# Mutating a nanobody against a YcfA-like protein

The target is a YcfA-like protein from Actinomycetota, possibly one domain of a larger chain. The nanobody's site on it combines a leucine-bearing helix near the C-terminus with neighbouring loops that offer charged side chains and exposed backbone.

Target sequence: MSPALADLPLRKVVDALKKAGFAHVRTKGSHAVFQNADGRIVVVPQHPTVKRGTLASILRQAGLTPAEFLLLLR

Starting nanobody: ELQLVESGGGLVQAGGSLTVSCAASGRTSSIYNMGWSRQAPGKERELVAGIFGRSIIAYADTVKGRFTISRDNAKNTLYLQMNSLKPEDTAMYYCAASLDESSGDRETYWGQGTQVTVSG

Modelled complex:
């Protein structure tokens, strides 16, 4: 049984995406757009706290499982 | 349709070294993340090393400095070089992979595992 994702500060989510090779490419309205070398796009709402449901969506866009994401946070 | 087959497990003395391998076949060009997880009797499976986005490498703290993950893309093979082995490294080691999702595929494909037993 894997631990469930928790709500996280936006800064931690962004830090993990950068460690995964995503770079901020632009911000449109309330959303930041990140892209990696393979052209994969991740769209992140600019809320101070990223709720776990939104986090799950971000990880899906990034191609990361929760376990992989947590390994990158360390 | 992605198949993963681990090999190279065995019995090794504490302080010794061992390399386990994972051969991938099928939809190998679609592989995005790969990694090694292990499961000891009575414990939950834990991710110990991974290659993410084809190039970003991370390790669990319990294996940092002792284990090295690598991938040979020409052979579609993932490796885990394990050095300075300890009895607590005894576990079934599983190769895992996820595909480059163009549709939101979040499934992890698993091999059947290879047993590593560290004595002494």
């Amino acid at each position: 049984m894997s631990p469930a994702l928790a709500d996280l500060p936006l800064r931690k989510v962004v830090d993990a995406l950068k460690k995964a090779g995503f770079a901020h490419v632009r911000t449109k309205g309330s959303h930041a757009v990140f892209q990696n070398a393979d052209g994969r796009i991740v769209v992140v709402p600019q809320h101070p706290t990223v709720k776990r449901g939104t986090l799950a969506s971000i990880l899906r866009q990034a191609g990361l499982t929760p376990a992989e994401f947590l390994l990158l946070l360390r | 349709e992605l198949q993963l087959v681990e090999s190279g497990g065995g019995l090794v003395q504490a302080g010794g070294s061992l390399t386990v391998s994972c051969a991938a076949s099928g939809r190998t060009s679609s592989i995005y993340n790969m990694g090694w997880s292990r499961q000891a009797p009575g414990k939950e499976r834990e991710l110990v090393a991974g290659i993410f986005g084809r190039s970003i490498i991370a390790y669990a703290d319990t294996v940092k400095g002792r284990f090295t993950i690598s991938r040979d893309n020409a052979k579609n093979t993932l490796y885990l070089q394990m050095n300075s082995l300890k009895p607590e490294d005894t576990a079934m080691y599983y190769c895992a992979a996820s595909l480059d999702e163009s549709s939101g595929d979040r499934e992890t494909y698993w091999g059947q595992g290879t047993q590593v037993t560290v004595s002494g």

All structures and binding effects here are predictions from evaluating computer-modelled interfaces, with nothing measured.

At the start, binder L47, F52 and A58 cover the target helix around E68 and L71. Binder Y32 and N33 hydrogen-bond to target N36 and E68, respectively, while binder R54, D61 and D100 form salt bridges with target D38, R74 and R40. Every mutation is in the binder, and each variant is made from and compared with the best design so far, called the template.

## F52→W + R54→S

F52→W + R54→S is predicted to bind more weakly. In the template's CDR2, F52 nestles among target L64, E68, L71 and L72, and R54 pairs with target D38. The variant cannot be placed reliably, so crowding by the larger ring and loss of the charge pair are only possible explanations.

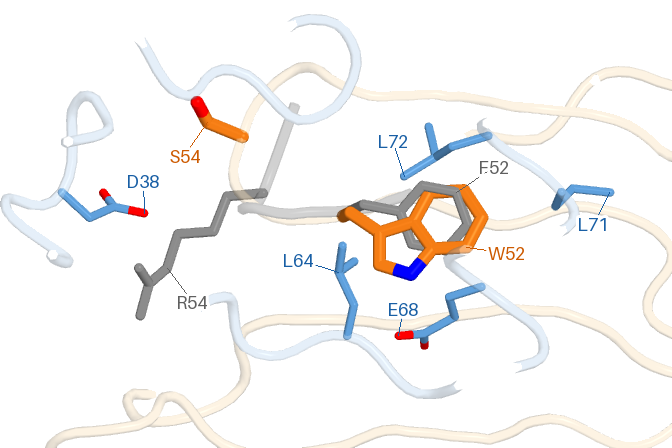
F52→W + R54→S overlaid on the template's pose, with old side chains gray, new ones orange, and target D38, L64, E68, L71 and L72 blue. Throughout, dashed lines are the polar contacts of just the one model drawn; the description keeps to bonds found in a majority of the models.

## G53→Y + I56→D

G53→Y + I56→D scores below the template. Binder G53 grazes target D38, and I56 rests on target A20. The new pose is uncertain, but tyrosine may need more room than is available, and aspartate replaces a nonpolar contact with a charge.

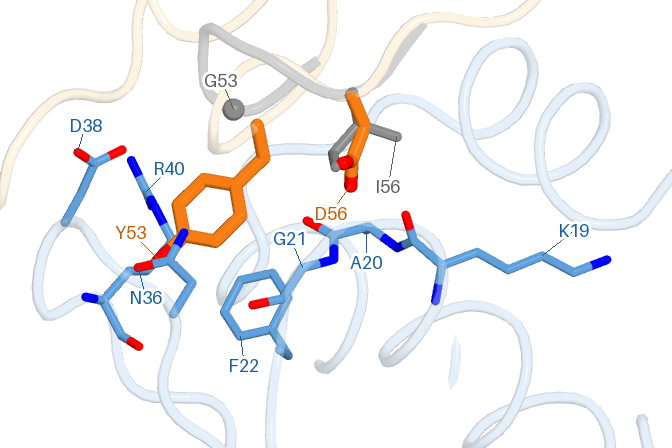
G53→Y + I56→D overlaid on the template's pose, near target K19, A20 and D38.

## D100→L + R106→Y

D100→L + R106→Y gives a predicted gain and becomes the template. In CDR3, L100 lies against target R40 where aspartate formed a salt bridge. Y106 keeps arginine's contact with target R60 and adds one with G63, but gives up a hydrogen bond to the target's L64 backbone. Binder D61 also loses its salt bridge to target R74. Better packing may outweigh these polar losses, though neither mutation can be credited alone.

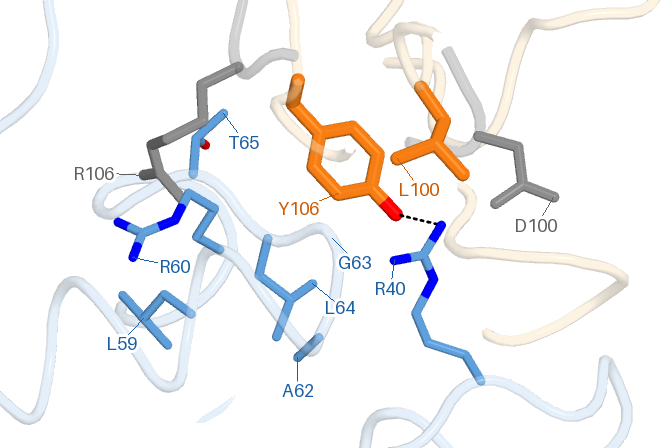
D100→L + R106→Y with target R40, R60, G63 and L64.

## N33→V + F52→I

N33→V + F52→I brings a large predicted loss. Binder N33, in CDR1, hydrogen-bonds to target E68 and the G63 backbone, while F52 covers target L64, E68 and L72. Valine's side chain cannot make those bonds and isoleucine lacks the broad aromatic face. Either could matter, but no dependable pose is available to check.

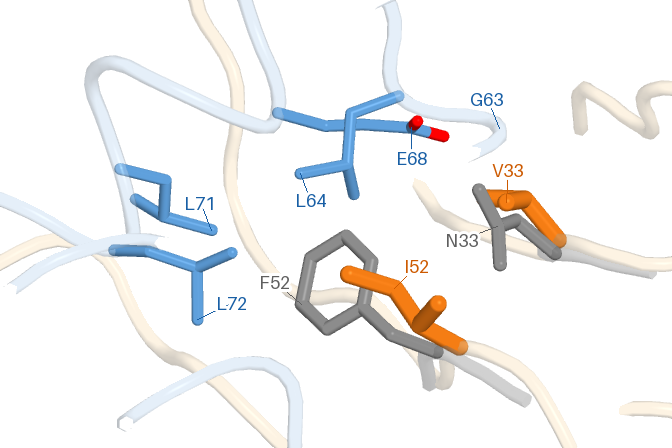
N33→V + F52→I overlaid on the template's pose, beside target G63, L64, E68 and L72.

## Y32→E + T108→I

Y32→E + T108→I is predicted to be harmful. Binder Y32 hydrogen-bonds to target N36 and contacts G63, whereas binder T108 only brushes target T65. The variant's placement is unresolved, though a glutamate near target D38 could be repelled.

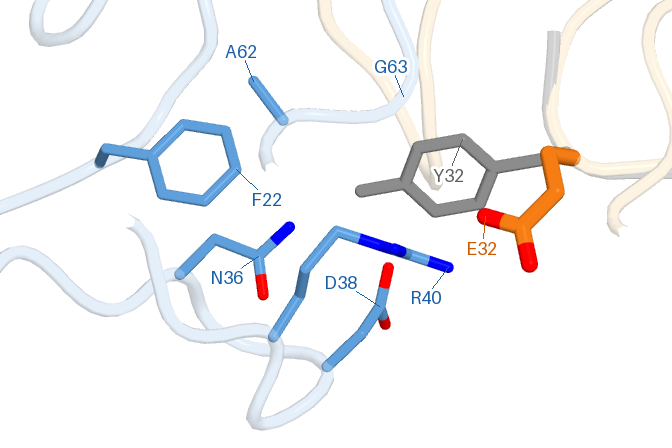
Y32→E overlaid on the template's pose, near target N36, D38 and G63.

## I57→T + S98→R

I57→T + S98→R is predicted to bind more tightly, and both mutations carry forward. Binder S98 hardly reaches the target, but the longer arginine forms a salt bridge with target E68, hydrogen-bonds to the G63 backbone and leans on T65. Binder position 57 has no stable contact before or after, making R98 the likelier contributor.

Nearby, binder N33 loses its hydrogen bonds and Y32 switches its bond from target N36 to the A62 backbone. Binder I56 and A58 pick up contacts with target K19 and L72, respectively.

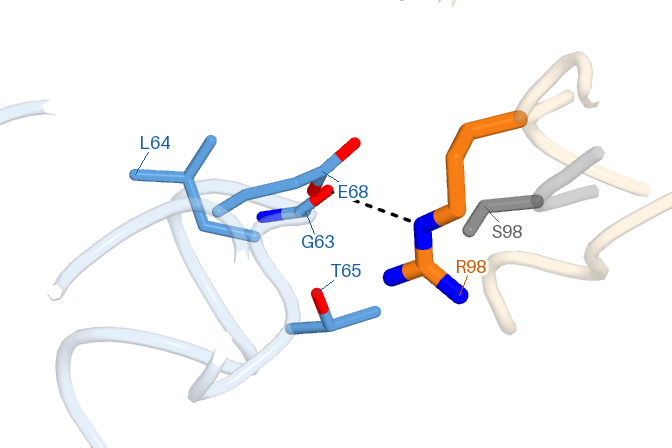
S98→R with target G63, T65 and E68.

## R98→S + Y106→R

Restoring two starting residues with R98→S + Y106→R gives a predicted loss. Binder S98 falls out of contact, while R106 takes over the bonds to target E68 and the G63 backbone. However, tyrosine's hydrogen bond and packing with target R40 disappear. The template probably benefits from engaging both patches at once.

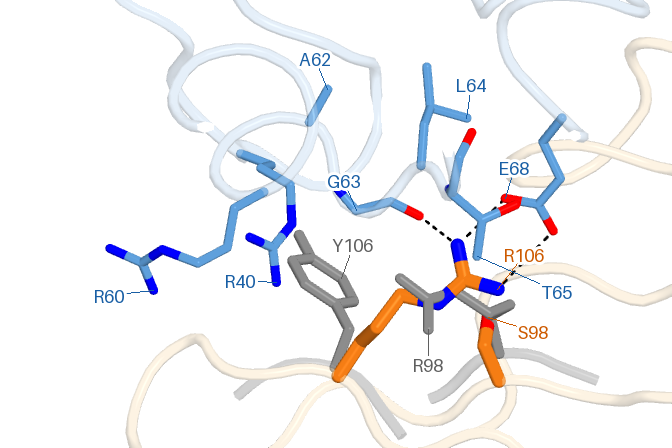
R98→S + Y106→R with target R40, G63 and E68.

## G50→K + L100→V

G50→K + L100→V scores far below the template. Binder G50 only skims target L71, whereas lysine adds a salt bridge to target E68, and binder N33 regains a hydrogen bond there. Meanwhile, the shorter V100 nearly loses target R40, and binder A58 loses target L72. Lost packing or the cost of fitting lysine into a glycine's space may outweigh the new bonds.

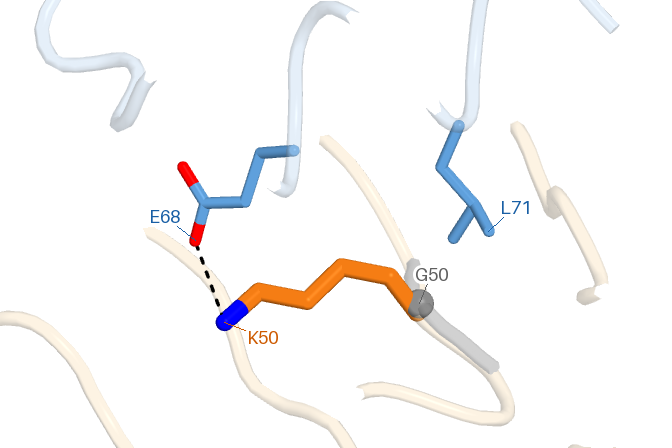
G50→K beside target E68 and L71.

## A58→V + Y59→W

A58→V + Y59→W is predicted to bind much more weakly. In CDR2, the small A58 fits against target L71 and L72, and Y59 lightly touches target L71 and R74. Extra bulk might disturb that fit, although the variant's pose is too uncertain to tell.

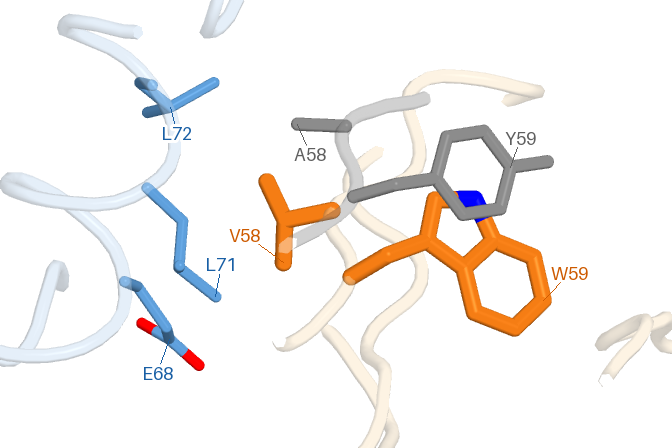
A58→V + Y59→W with target E68, L71 and L72.

## A58→M + Y106→L

A58→M + Y106→L comes out as a predicted loss. Binder M58 retains target L71 and L72 and also reaches E68, but binder F52 loses target L72 and I56 loses target K19. Binder L106 keeps target G63 while giving up tyrosine's hydrogen bond and packing with R40. Those losses seem to count for more than the contacts gained, including new ones from binder N33 and D61.

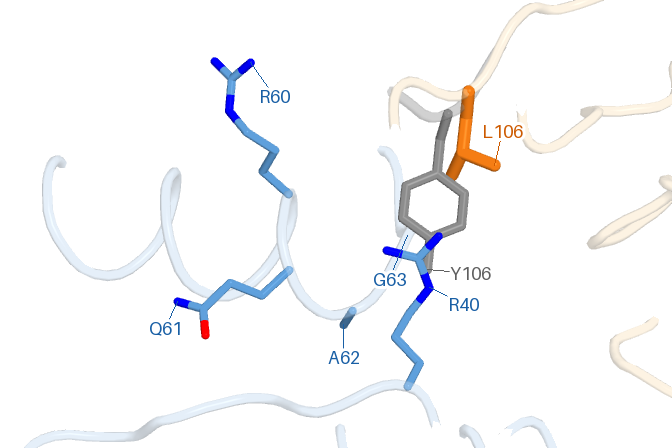
Y106→L with target R40, R60 and G63.

## Y32→R + G53→A

Y32→R + G53→A produces a large predicted gain and becomes the template. Binder R32 exchanges tyrosine's contacts with target A62 and G63 for a salt bridge to D38. Binder A53 just reaches target K19, A20 and G21, where glycine had no stable contact.

CDR3 adjusts too: L100 now meets target D38, and Y106 trades its hydrogen bond to target R40 for bonds to N36 and D38. Binder F52 loses target L64. The network around the acidic D38 plausibly explains the gain, but the two mutations are not tested separately.

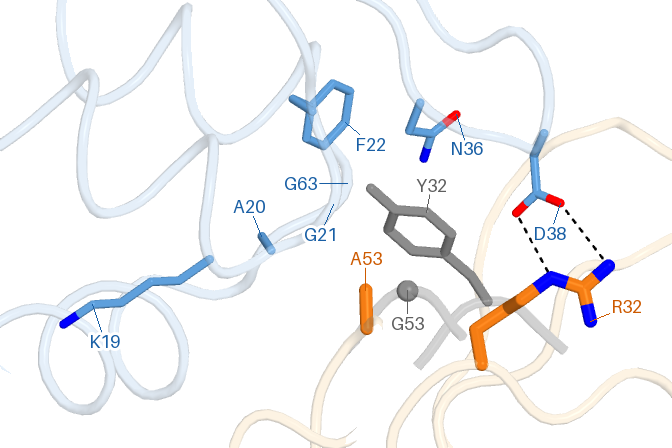
Y32→R + G53→A with target K19, A20, G21, N36 and D38.

## N33→Y + Y59→W

N33→Y + Y59→W is predicted to be very harmful. Binder position 33 stays at the fringe of target E68, and W59 gains a backbone hydrogen bond to target R74. The cost may be indirect, since packing is lost between binder A58 and target L72, and between binder R98 and target E68.

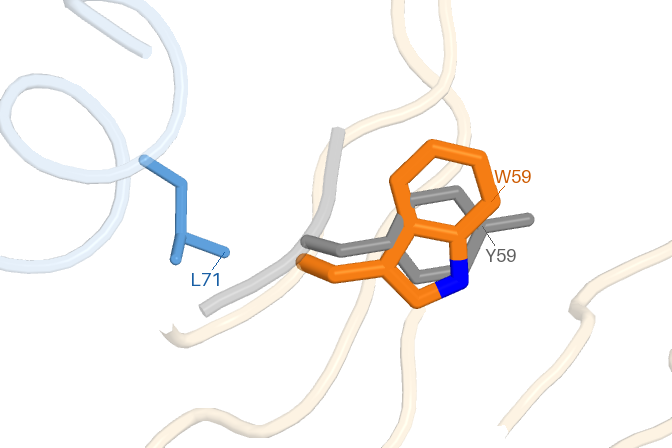
Y59→W beside target L71.

## D105→F + Y106→F

With D105→F + Y106→F, predicted binding is much weaker. Binder F106 still lies against target R40 and G63, but without the hydroxyl it cannot hydrogen-bond to N36 and D38. Binder F105 loses aspartate's faint contact with target R40, and F52, R98 and L100 each shed a packing contact, though F52 regains target L64. The hydroxyl looks valuable, but removing a negative charge near target R40 could also contribute.

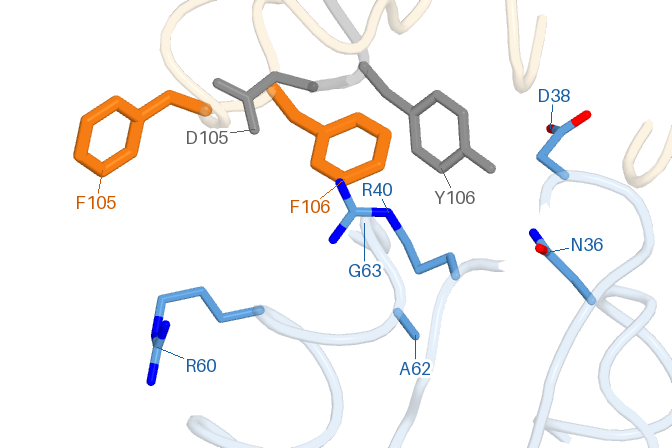
D105→F + Y106→F with target N36, D38, R40 and G63.

## R54→W + R98→M

R54→W + R98→M scores far below the template. Binder R54 now only grazes target K18 and G21, and tryptophan makes no lasting contact. The likelier cause is binder M98, which is long but uncharged and loses both the salt bridge to target E68 and the hydrogen bond to the G63 backbone.

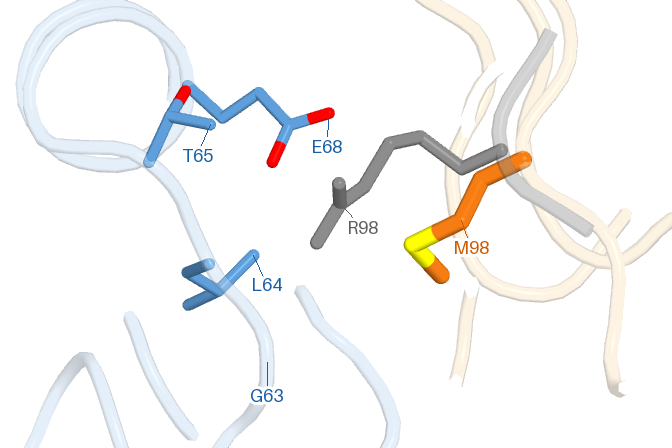
R98→M with target G63, T65 and E68.

## Y59→R + G104→S

Y59→R + G104→S leads to a large predicted loss. Binder position 59 remains in marginal contact with target L71 and R74, and position 104 in CDR3 keeps its backbone hydrogen bond to target R40. The contacts do not explain this result.

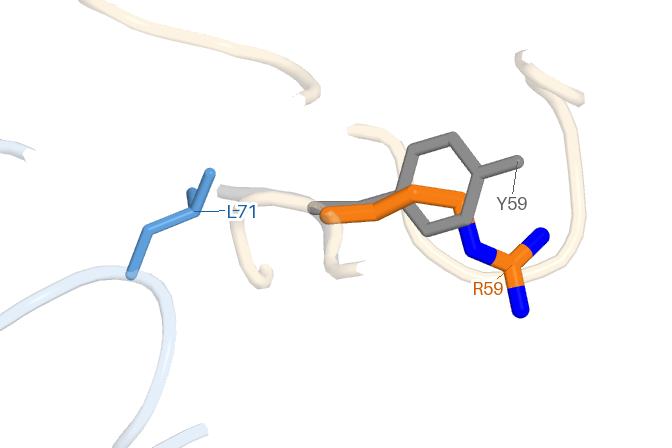
Y59→R beside target L71.

## N33→Y + Y59→M

N33→Y + Y59→M is predicted to bind more weakly. Binder M59 stays peripheral, while Y33 presses against target E68, which asparagine only brushed. Binder R98 loses its packing there and its hydrogen bond to target G63, suggesting competition for space. The loss is smaller than with N33→Y + Y59→W, so methionine appears better tolerated than tryptophan in this setting.

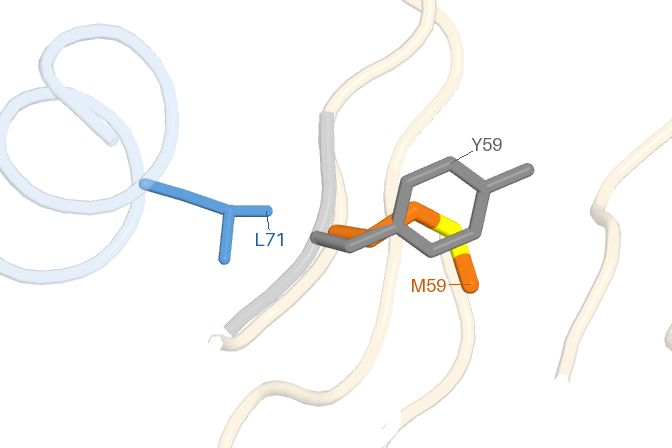
Y59→M beside target L71.

## R98→E + Y106→L

R98→E + Y106→L is predicted to be strongly harmful. Glutamate puts a negative charge where binder R98 paired with target E68, and leucine cannot reproduce tyrosine's hydrogen bonds to target N36 and D38. Repulsion and lost bonds are reasonable inferences, though the variant has no trustworthy pose.

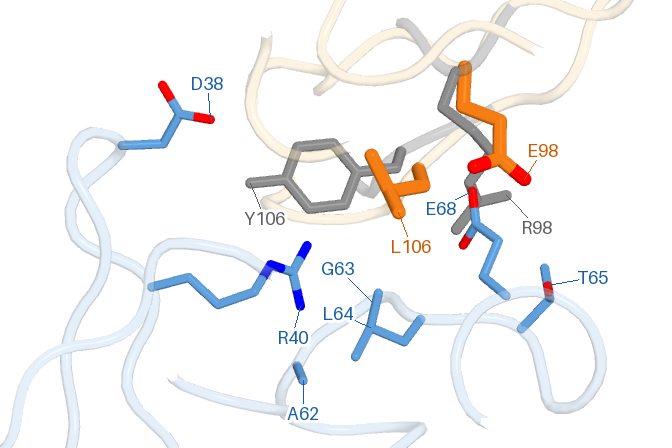
R98→E + Y106→L overlaid on the template's pose, near target D38, R40, G63 and E68.

## R32→K + G104→L

R32→K + G104→L is predicted to bind far more weakly. Binder K32 preserves the salt bridge to target D38, and L104 keeps the backbone hydrogen bond to target R40 while adding packing against D38 and R40. These contacts offer no clear cause. Arginine's broader charged group or glycine's backbone freedom may matter.

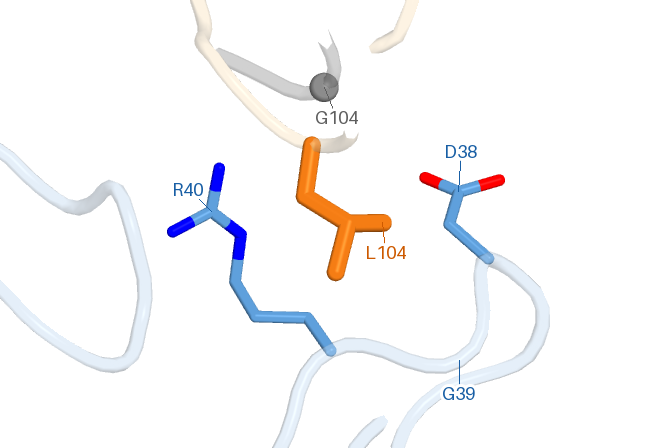
G104→L with target D38, G39 and R40.

## I56→T + G104→E

I56→T + G104→E scores below the template. Binder T56 maintains the contact with target K19 and adds a hydrogen bond to its backbone. Binder E104 forms no salt bridge with target R40 and loses the backbone bond that glycine made, while binder Y106 loses its bond to target N36. A disturbed CDR3 loop would fit these changes.

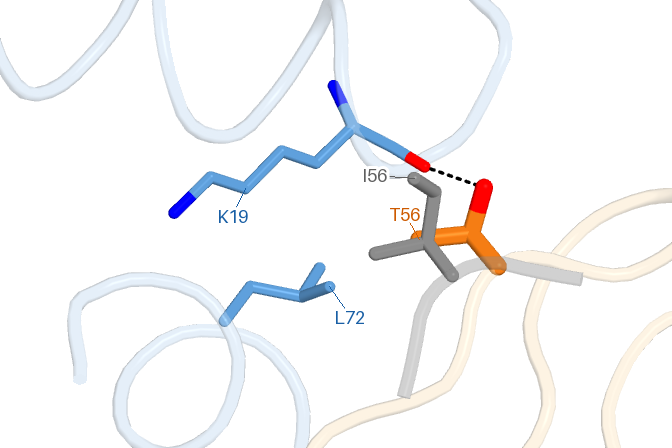
I56→T with target K19 and L72.

## What the predictions favor for this target

The best design overall carries Y32→R + G53→A + I57→T + S98→R + D100→L + R106→Y. It is predicted to bind much more tightly than the starting nanobody, and its interface is modelled with confidence.

Final nanobody: ELQLVESGGGLVQAGGSLTVSCAASGRTSSIRNMGWSRQAPGKERELVAGIFARSITAYADTVKGRFTISRDNAKNTLYLQMNSLKPEDTAMYYCAARLLESSGDYETYWGQGTQVTVSG

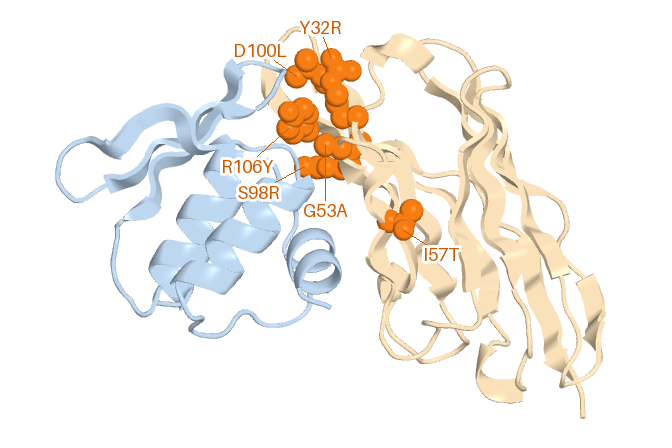
The whole final complex, with the target pale blue, the binder pale orange and side chains that differ from the start as orange spheres.

The predictions favor an arginine facing each of two target acids: binder R32 at D38, and binder R98 at E68, where it also bonds to the target's G63 backbone. At binder position 106 they favor tyrosine, whose ring covers target R40 and G63 while its hydroxyl can bond to N36 and D38. Binder L100 adds packing at target D38, and G104 offers its backbone to target R40.

The target helix around L71 and L72 suits the nonpolar set of binder L47, aromatic F52 and small A58. At the edges, binder I56 meets target K19, binder E44 meets target M1, and binder D61 pairs with target R74.

The predictions disfavor removing the charge at binder position 98 or the tyrosine at 106, adding bulk at 50, 58 or 104, and replacing N33, F52 or Y59. These mutations all come in pairs, so individual blame remains tentative. An added salt bridge or hydrogen bond is often not enough for a predicted gain here, so check each new contact against what its neighbours lose.